User: The target is ribosomal protein S6 from Agaricomycetes.

Target sequence: MPLYQLLCITVHSPEYKHIKELVRQSAQHVMHAGGVVRSIDSWGTRMLPQRMRRHRQAYNYGDYWTLHFDTAPRTLRSLNGIMRQDPRVIRWSVLKLAERPEELATEGKKVMKGSNLTAEDLVDP

Starting antibody Fv, numbered sequentially along each chain: VH: QVQLVQSGAEVKKPGSSVKVSCKASGGTFSSSEISWVRQAPGQGLEYLGYILPPYGSTRYNQKFKGRVTITADKSTSTAYMELSSLRSEDTAVYYCARTDPDDDTNNYFDYWGQGTMVTVSS VL: DVVMTQSPLSLPVTLGQPASISCRSSQSLPKIFGVILLYWFQQRPGQSPRRLIYKVSNRDSGVPDRFSGSGSGTDFTLKISRVEAEDVGVYYCMQALGPDPTFGQGTKLEIK

Folding the sequences together gives this model.
Amino acid sequence: MPLYQLLCITVHSPEYKHIKELVRQSAQHVMHAGGVVRSIDSWGTRMLPQRMRRHRQAYNYGDYWTLHFDTAPRTLRSLNGIMRQDPRVIRWSVLKLAERPEELATEGKKVMKGSNLTAEDLVDP
Amino acid sequence: QVQLVQSGAEVKKPGSSVKVSCKASGGTFSSSEISWVRQAPGQGLEYLGYILPPYGSTRYNQKFKGRVTITADKSTSTAYMELSSLRSEDTAVYYCARTDPDDDTNNYFDYWGQGTMVTVSS
Amino acid sequence: DVVMTQSPLSLPVTLGQPASISCRSSQSLPKIFGVILLYWFQQRPGQSPRRLIYKVSNRDSGVPDRFSGSGSGTDFTLKISRVEAEDVGVYYCMQALGPDPTFGQGTKLEIK
């Protein structure tokens, strides 16, 4: 199973309700399909790279988070479908980090050093 | 015209704390991202963290975990960076910089403060 | 963290001649939502940094057209077509792909 990075920008809400729910749902989707979640990282509420529109709303900032995971192509397609349909998602992108065994070992170690956030950690500080 | 004006130079002893201010004028402080970057003498630039004042959202570079606190006061359009447990290697010029949300570019660090020299010596 | 490596670290140039500064990232900087988050800053002696180039190749307001940026993947370049005395200073690249922006070490441009 290839190693992927999902970067997602979520509509900000008080007490980080939307990002918490979306992270949990996305991580559960991967795990329930037999994939592995390696790490979750929150970048906080940040300015977007440019003003973006989603579902008749314009945004200048949102809640950034990443999910690093190993999954099958069919699960990645369904995860993309979830992101496309969810009104709380401003933007998302998926990057394949590794596929071959030696790449997976190397990239997996880098990812684990980067973060160990849970959905509850996304409200820090 | 956007300006970021920082507090004056400070001399501190090891183990103490320093709090540097950054006052914004001529722009939309309440919708701008304010970041802090430092530069040790003769060295390059090093990112410390940011604040987004409308939400009080912050994130700190893990290198400084537990020592950096960034806050903002929207009523005075001022951001603050506090660095605790100072060491001699924390001697540097500390800059604030902003990201402009009103420009189509929505880009990092379009304006910088003049810098605040913090000297840590025994 | 993404490590940014600049070369050269010192760049003496004759007035009126071109200059080229390289910046290499430890990992590929992909387009994120249509943009590559790679930036160039100039720091003149005794001054704060000033943004020159945003998103790889876009010049900031007031930046002369003799400055240009290019690149993709891991390799990025700042070029000055004709160096002028006012161009003396240190040039930094920066990436903003991850949660923490990181800077290159800087390239000191001098007139020889």

Reply: Every structure and outcome here is predicted, and none is measured.

User: The first candidate combines heavy Y55V with light I32L and L97Y. Heavy Tyr55 contacts target His12 and Thr45 and hydrogen-bonds to Tyr61. Light Ile32 touches target Leu7, and light Leu97 grazes target Trp43. Is binding preserved?

Reply: Preserved and greatly improved, in the prediction, so this becomes the current lead. Light Tyr97 rests against target Trp43 and hydrogen-bonds to target Gln5. Heavy Val55 keeps the packing without the hydrogen bond, and light Leu32 still meets target Leu7. The new tyrosine's ring and hydroxyl plausibly help, though no substitution is isolated.

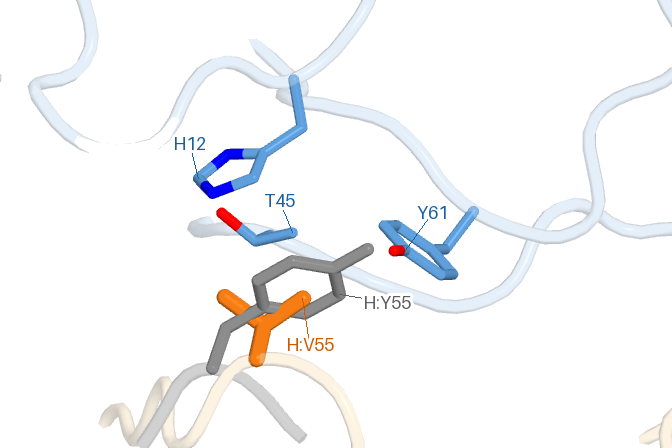
Heavy Y55V is shown with the old side chain gray, the new one orange, and target His12, Thr45 and Tyr61 blue. Dashes in these pictures mark polar contacts in a single prediction; only those that persist from model to model count as bonds in the text.

User: Heavy Leu52 lies against target Thr45, Arg46, Met47 and Tyr61, heavy Val55 meets target His12, Thr45 and Tyr61, and heavy Thr105 brushes target Pro49. Is binding enhanced by heavy L52I, V55A and T105G?

Reply: No, predicted binding is essentially unaltered, and the current lead stays. Isoleucine keeps the same partners, alanine retains only target Tyr61, and glycine remains peripheral. Heavy Pro54 now reaches that tyrosine, perhaps compensating.

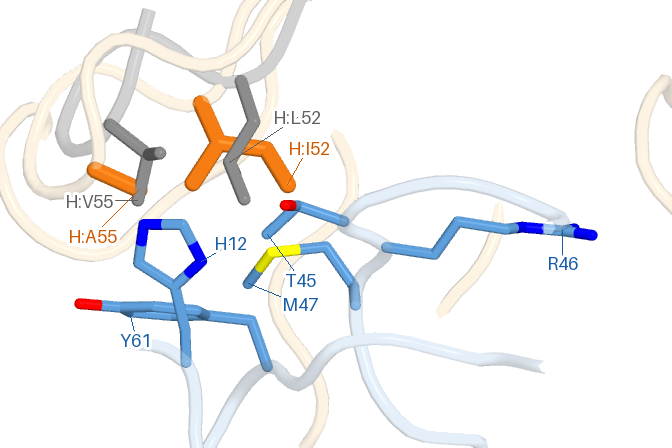
Heavy L52I and V55A appear with target His12, Thr45, Arg46, Met47 and Tyr61.

User: What do heavy E33W and R59V with light L32N do to affinity? Heavy Glu33 forms a salt bridge with target Arg46 and bonds to Met47's backbone. Heavy Arg59 engages target Ser42 and Trp43, and light Leu32 touches target Leu7.

Reply: They sharply reduce predicted affinity and are dropped. No reliable binding arrangement emerges, so the cause is uncertain. Tryptophan might crowd the interface, and polar asparagine may suit target Leu7 poorly.

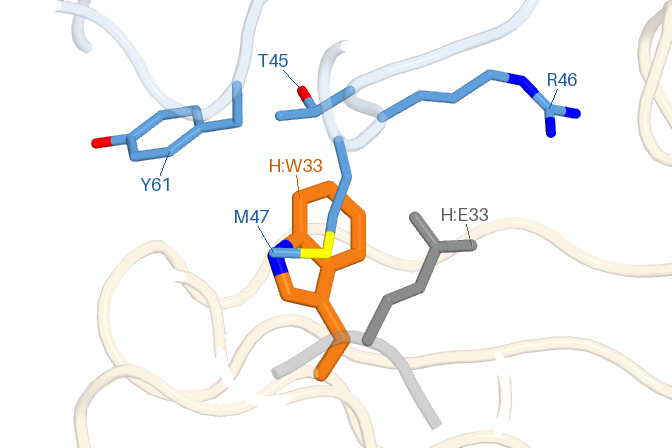
Heavy E33W appears with target Thr45, Arg46, Met47 and Tyr61.

User: Classify binding with heavy P53V and N107Y plus light L29I as increased, decreased or unchanged. Heavy Asn107 bonds to target Leu48's backbone and touches Pro49; the other two lack steady contacts.

Reply: Increased, as modelled, making this the current lead. Heavy Tyr107 keeps the backbone bond and spreads across target Met47, Leu48 and Pro49. A ring may suit that nonpolar stretch, but the other substitutions, still without steady contacts, could contribute through loop shape.

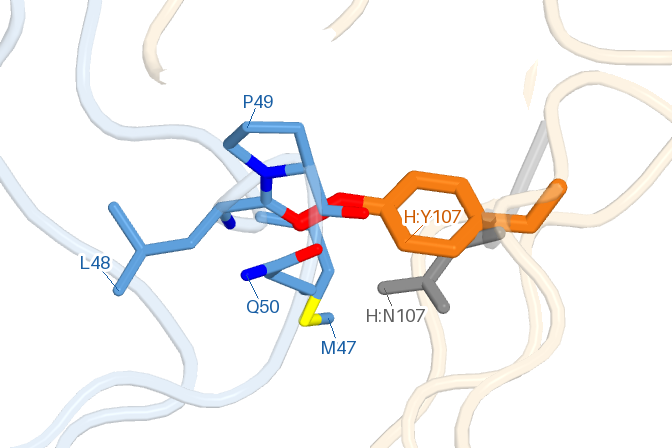
Heavy N107Y appears with target Met47 through Gln50.

User: Is binding lost with heavy L52I and T58V plus light Y97W? Heavy Leu52 covers target Thr45 through Met47 and Tyr61, and heavy Thr58 grazes target Pro125. Light Tyr97 engages target Gln5, Leu7 and Trp43.

Reply: Yes, predicted binding declines, so the current lead stays. Isoleucine preserves its contacts, and valine has no steady partner. Light Trp97 touches target Leu7 and Trp43 but loses the Gln5 bond, suggesting that a ring alone is insufficient.

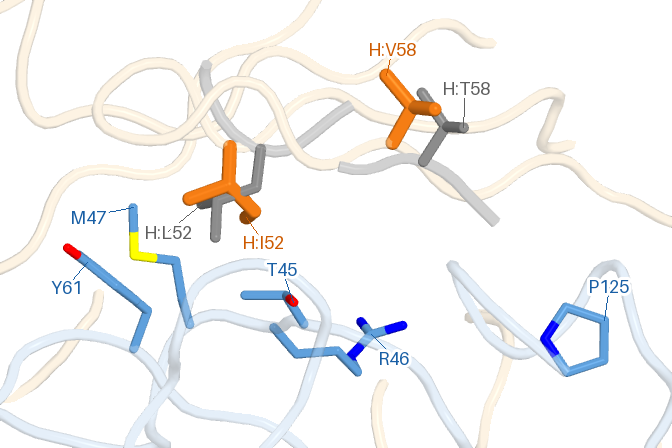
Heavy L52I and T58V appear with target Thr45 through Met47, Tyr61 and Pro125.

User: Is the candidate with heavy L52I, T105G and N106G a poorer binder than the current lead? The leucine has those same partners, the threonine has no steady one, and the asparagine skims target Pro49.

Reply: No, it is predicted to be equivalent and is not kept. Heavy Ile52 loses target Tyr61, and neither glycine makes lasting contact. The two removed polar side chains probably contribute little.

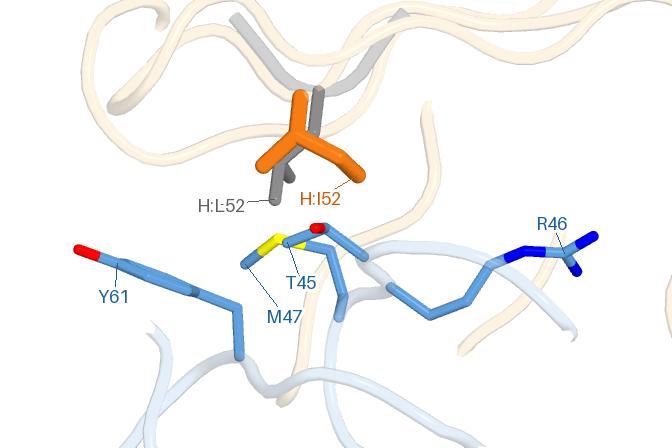
Heavy L52I appears with target Thr45, Arg46, Met47 and Tyr61.

User: Is binding preserved when heavy L52I comes with heavy T99A and D110E instead? The threonine touches target Met47, while the aspartate has no steady target partner.

Reply: Yes, essentially preserved in the prediction, leaving the current lead in place. Isoleucine again misses target Tyr61, alanine only grazes target Met47, and glutamate gains nothing. New hydrogen bonds from heavy Tyr50 and Ser57 may offset the losses.

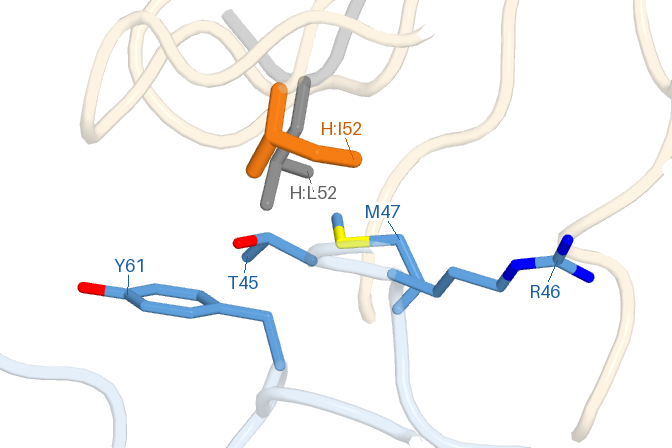
Heavy L52I is drawn with target Thr45 through Met47 and Tyr61.

User: Is binding enhanced by heavy S32I, R59W and Y107W? The serine brushes target Met47, the arginine engages target Ser42 and Trp43, and the tyrosine covers target Met47 through Pro49.

Reply: No, computed binding is essentially unaltered, so none is kept. Heavy Ile32 stays marginal, and heavy Trp107 reproduces tyrosine's contacts. Heavy Trp59 trades a backbone hydrogen bond for packing along target Ser42 through Gly44, apparently an even exchange.

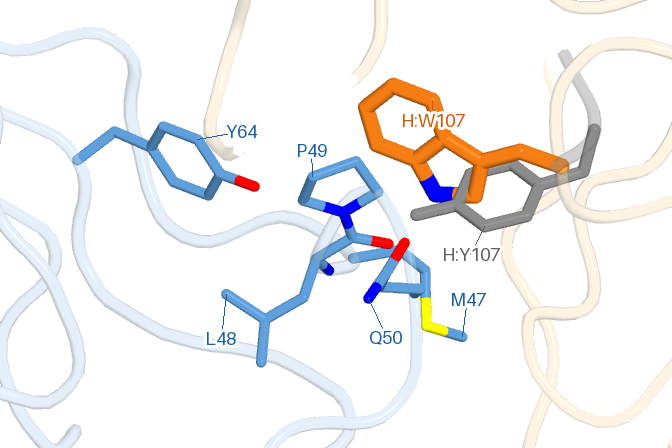
Heavy Y107W appears with target Met47 through Gln50 and Tyr64.

User: What do heavy Y50P, T99Q and Y107T do to affinity? Heavy Tyr50 bonds to target Thr45's backbone and touches Arg46. Heavy Thr99 meets target Met47, and heavy Tyr107 spans target Met47 through Pro49.

Reply: They leave predicted affinity about the same, and the current lead stays. Glutamine still touches target Met47, but proline and threonine make no steady contacts. The contacts do not explain this tolerance; neither tyrosine seems indispensable.

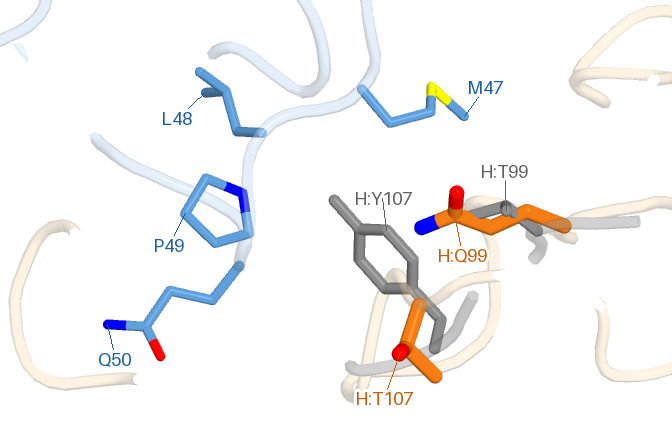
Heavy Y107T and T99Q appear with target Met47 through Gln50.

User: Classify the effect of heavy V55N and Y107T with light Y97G. Heavy Val55 touches target His12 and Tyr61, heavy Tyr107 covers target Met47 through Pro49, and light Tyr97 engages target Gln5, Leu7 and Trp43.

Reply: Predicted binding is decreased, and the candidate is set aside. All three replacements make faint contact at most. Since heavy Y107T is tolerated in the previous candidate, the missing light-chain tyrosine or polar heavy Asn55 is the likelier cause.

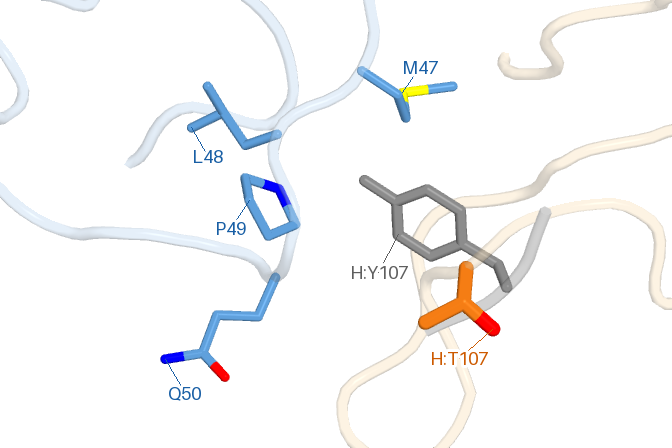
Heavy Y107T appears with target Met47 through Gln50.

User: Is binding lost with heavy P101A and N106G plus light K31P? Heavy Pro101 touches target Met47, heavy Asn106 skims target Pro49, and light Lys31 lacks steady contact.

Reply: No, predicted binding improves, and this becomes the current lead. Heavy Ala101 meets target Gln50 and forms a backbone-to-backbone hydrogen bond with target Arg51; the other two have no steady contacts. Replacing proline frees the backbone and supplies an amide hydrogen, a plausible explanation, though the accompanying changes may also reshape their loops.

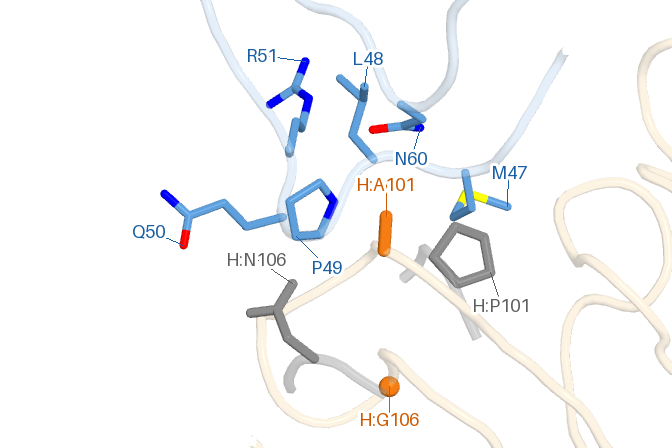
Heavy P101A and N106G appear with target Met47 through Arg51 and Asn60.

User: Does heavy S57T with light L32Y and Y97V give a poorer binder? Heavy Ser57 bonds to target Thr45's backbone, light Leu32 touches target Leu7 and Pro49, and light Tyr97 engages target Gln5, Leu7 and Trp43.

Reply: Yes, a poorer predicted binder, so the current lead stays. Threonine keeps the backbone bond, but valine only brushes target Trp43. Light Tyr32 bonds to target Gln5 and touches Leu7 and Leu95, which apparently cannot replace what light Tyr97 provides.

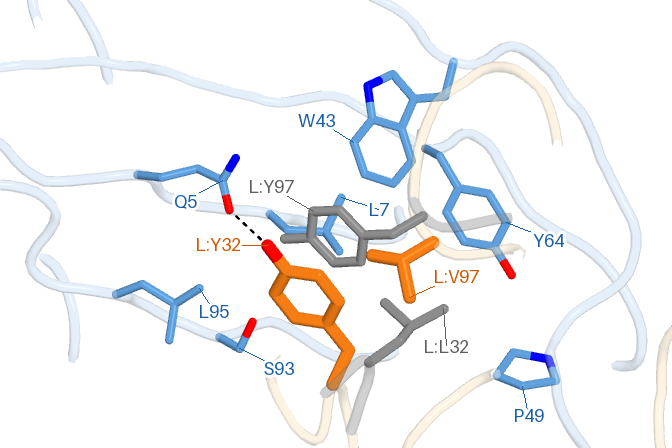
Light L32Y and Y97V appear with target Gln5, Leu7, Trp43, Pro49 and Leu95.

User: Is binding preserved with heavy Y50L and Y108A plus light G98H? Heavy Tyr50 engages target Thr45 and Arg46, heavy Tyr108 grazes target Arg46, and light Gly98 skims target Trp43 and Arg46.

Reply: Yes, essentially preserved as modelled, with no change of lead. Leucine and alanine lack steady contacts, and histidine stays marginal. New hydrogen bonds from heavy Arg59 to target Trp43 and light Ala96 to target Arg46 may compensate.

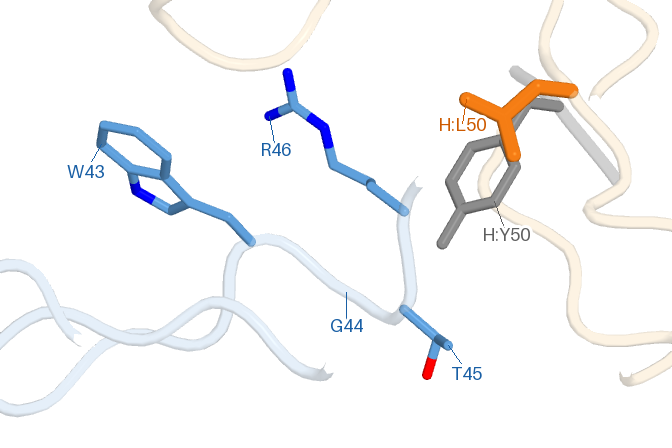
Heavy Y50L appears with target Trp43 through Arg46.

User: Is binding enhanced by heavy V55Y with light I29L and Y97F? The valine touches target His12 and Tyr61, the isoleucine lacks steady contact, and light Tyr97 engages target Gln5, Leu7 and Trp43.

Reply: No, predicted binding is greatly diminished, and none is kept. Heavy Tyr55 retains valine's partners, and light Leu29 gains none. Light Phe97 cannot hydrogen-bond to target Gln5 and only grazes it and Trp43. The hydroxyl may hold the ring in place, though both reversions could share the blame.

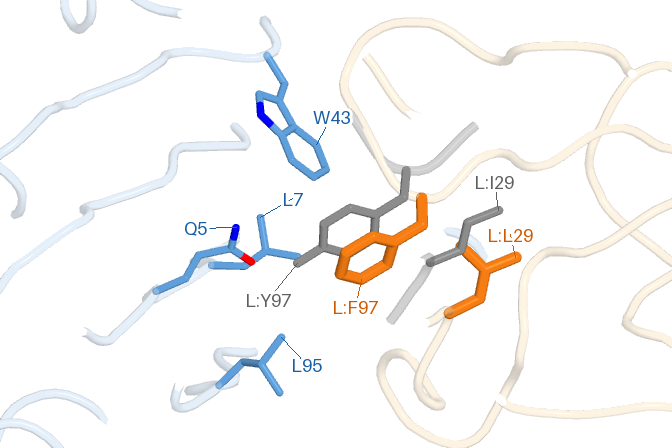
Light Y97F and I29L appear with target Gln5, Leu7, Trp43 and Leu95.

User: What do heavy Y50T and light P30Y and Y97H do to affinity? Heavy Tyr50 engages target Thr45 and Arg46, light Pro30 touches target Leu95, and light Tyr97 has the partners just named.

Reply: They reduce predicted affinity steeply, so the current lead stays. Threonine disengages, and histidine merely brushes target Trp43. Light Tyr30 keeps target Leu95 and bonds to Gln5, again suggesting that this bond alone cannot replace light Tyr97. Heavy Arg59 also approaches target Arg46, possibly adding repulsion.

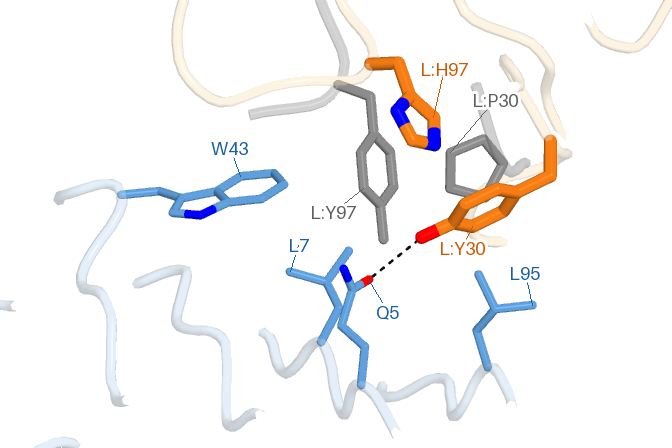
Light Y97H and P30Y appear with target Gln5, Leu7, Trp43 and Leu95.

User: Classify the effect of heavy Y50H and A101Y with light P99W. Heavy Tyr50 engages target Thr45 and Arg46, and heavy Ala101 meets target Gln50 and Arg51. Light Pro99 rests on target Trp43 and bonds through its backbone to target Arg46.

Reply: Computed binding is greatly decreased, and the candidate is dropped. Histidine keeps the bond to target Thr45. Heavy Tyr101 bonds to target Asn60 but loses the Arg51 backbone pairing, while light Trp99 shifts to target Asp41, Gly114 and Asn116. Bulk at either position may displace useful backbone contacts.

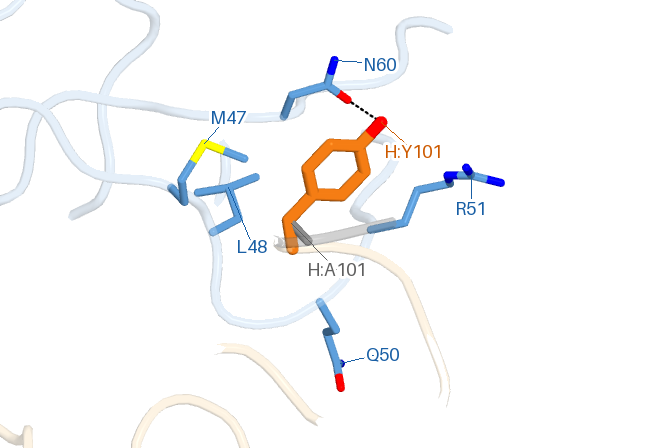
Heavy A101Y appears with target Met47, Leu48, Gln50, Arg51 and Asn60.

User: Is binding lost with heavy S31D, E33M and Y108W? The serine grazes target Met47, the glutamate touches it and bonds to its backbone, and the tyrosine skims target Arg46.

Reply: No, predicted binding is preserved, and the current lead stays. Aspartate remains marginal, methionine lies against target Arg46 and Met47, and tryptophan meets target Arg46. Added packing may balance the lost hydrogen bonds.

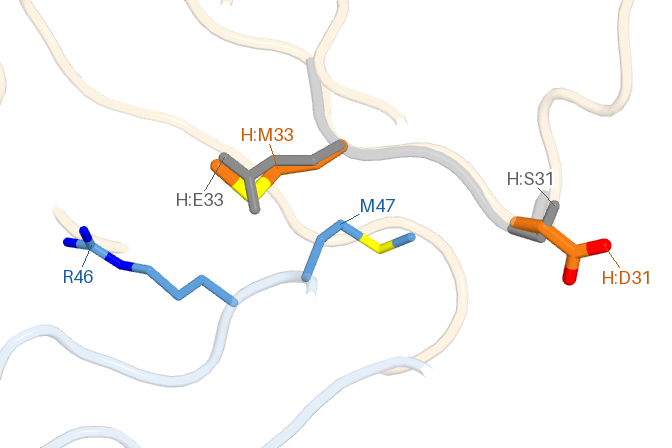
Heavy E33M and S31D appear with target Arg46 and Met47.

User: Which design is best overall?

Reply: The current lead, predicted to bind far better than the start, with a confidently modelled interface. It carries heavy P53V, Y55V, P101A, N106G and N107Y, and light L29I, K31P, I32L and L97Y.

Its sequence: VH: QVQLVQSGAEVKKPGSSVKVSCKASGGTFSSSEISWVRQAPGQGLEYLGYILVPVGSTRYNQKFKGRVTITADKSTSTAYMELSSLRSEDTAVYYCARTDADDDTGYYFDYWGQGTMVTVSS VL: DVVMTQSPLSLPVTLGQPASISCRSSQSIPPLFGVILLYWFQQRPGQSPRRLIYKVSNRDSGVPDRFSGSGSGTDFTLKISRVEAEDVGVYYCMQAYGPDPTFGQGTKLEIK

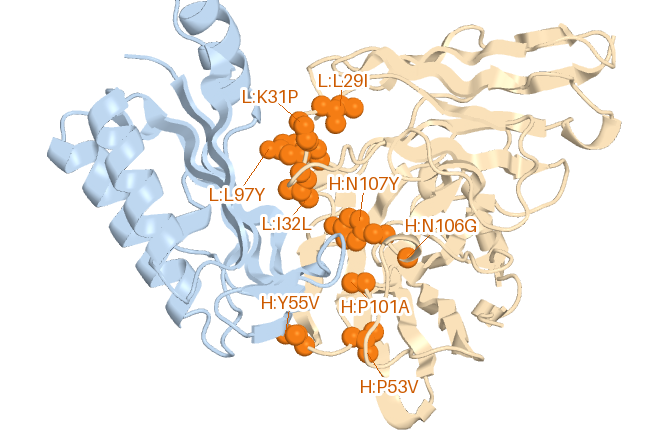
The whole final complex shows the target pale blue, the binder pale orange, and side chains that differ from the start as orange spheres.

User: What does this target want from a binder?

Reply: The predictions most consistently favor tyrosine at light 97, bonding to target Gln5 while covering Leu7 and Trp43. Every candidate replacing it fares worse, although always alongside other substitutions. They also favor compact residues with backbone hydrogen bonds: heavy Ala101 to target Arg51 and light Pro99 to target Arg46.

Nonpolar packing supports these anchors, with heavy Leu52 and Val55 around target Tyr61, and light Leu32 and Phe33 around target Leu7, though the phenylalanine is never varied. Heavy Tyr50 and Tyr107 line target Thr45 through Pro49 but appear replaceable, and neither heavy 33 nor heavy 59 seems to need a charge.

The predictions argue against replacing light Tyr97, even with another aromatic residue or with a neighbor supplying its hydrogen bond. More tentatively, they disfavor bulky rings at heavy 33, heavy 101 and light 99.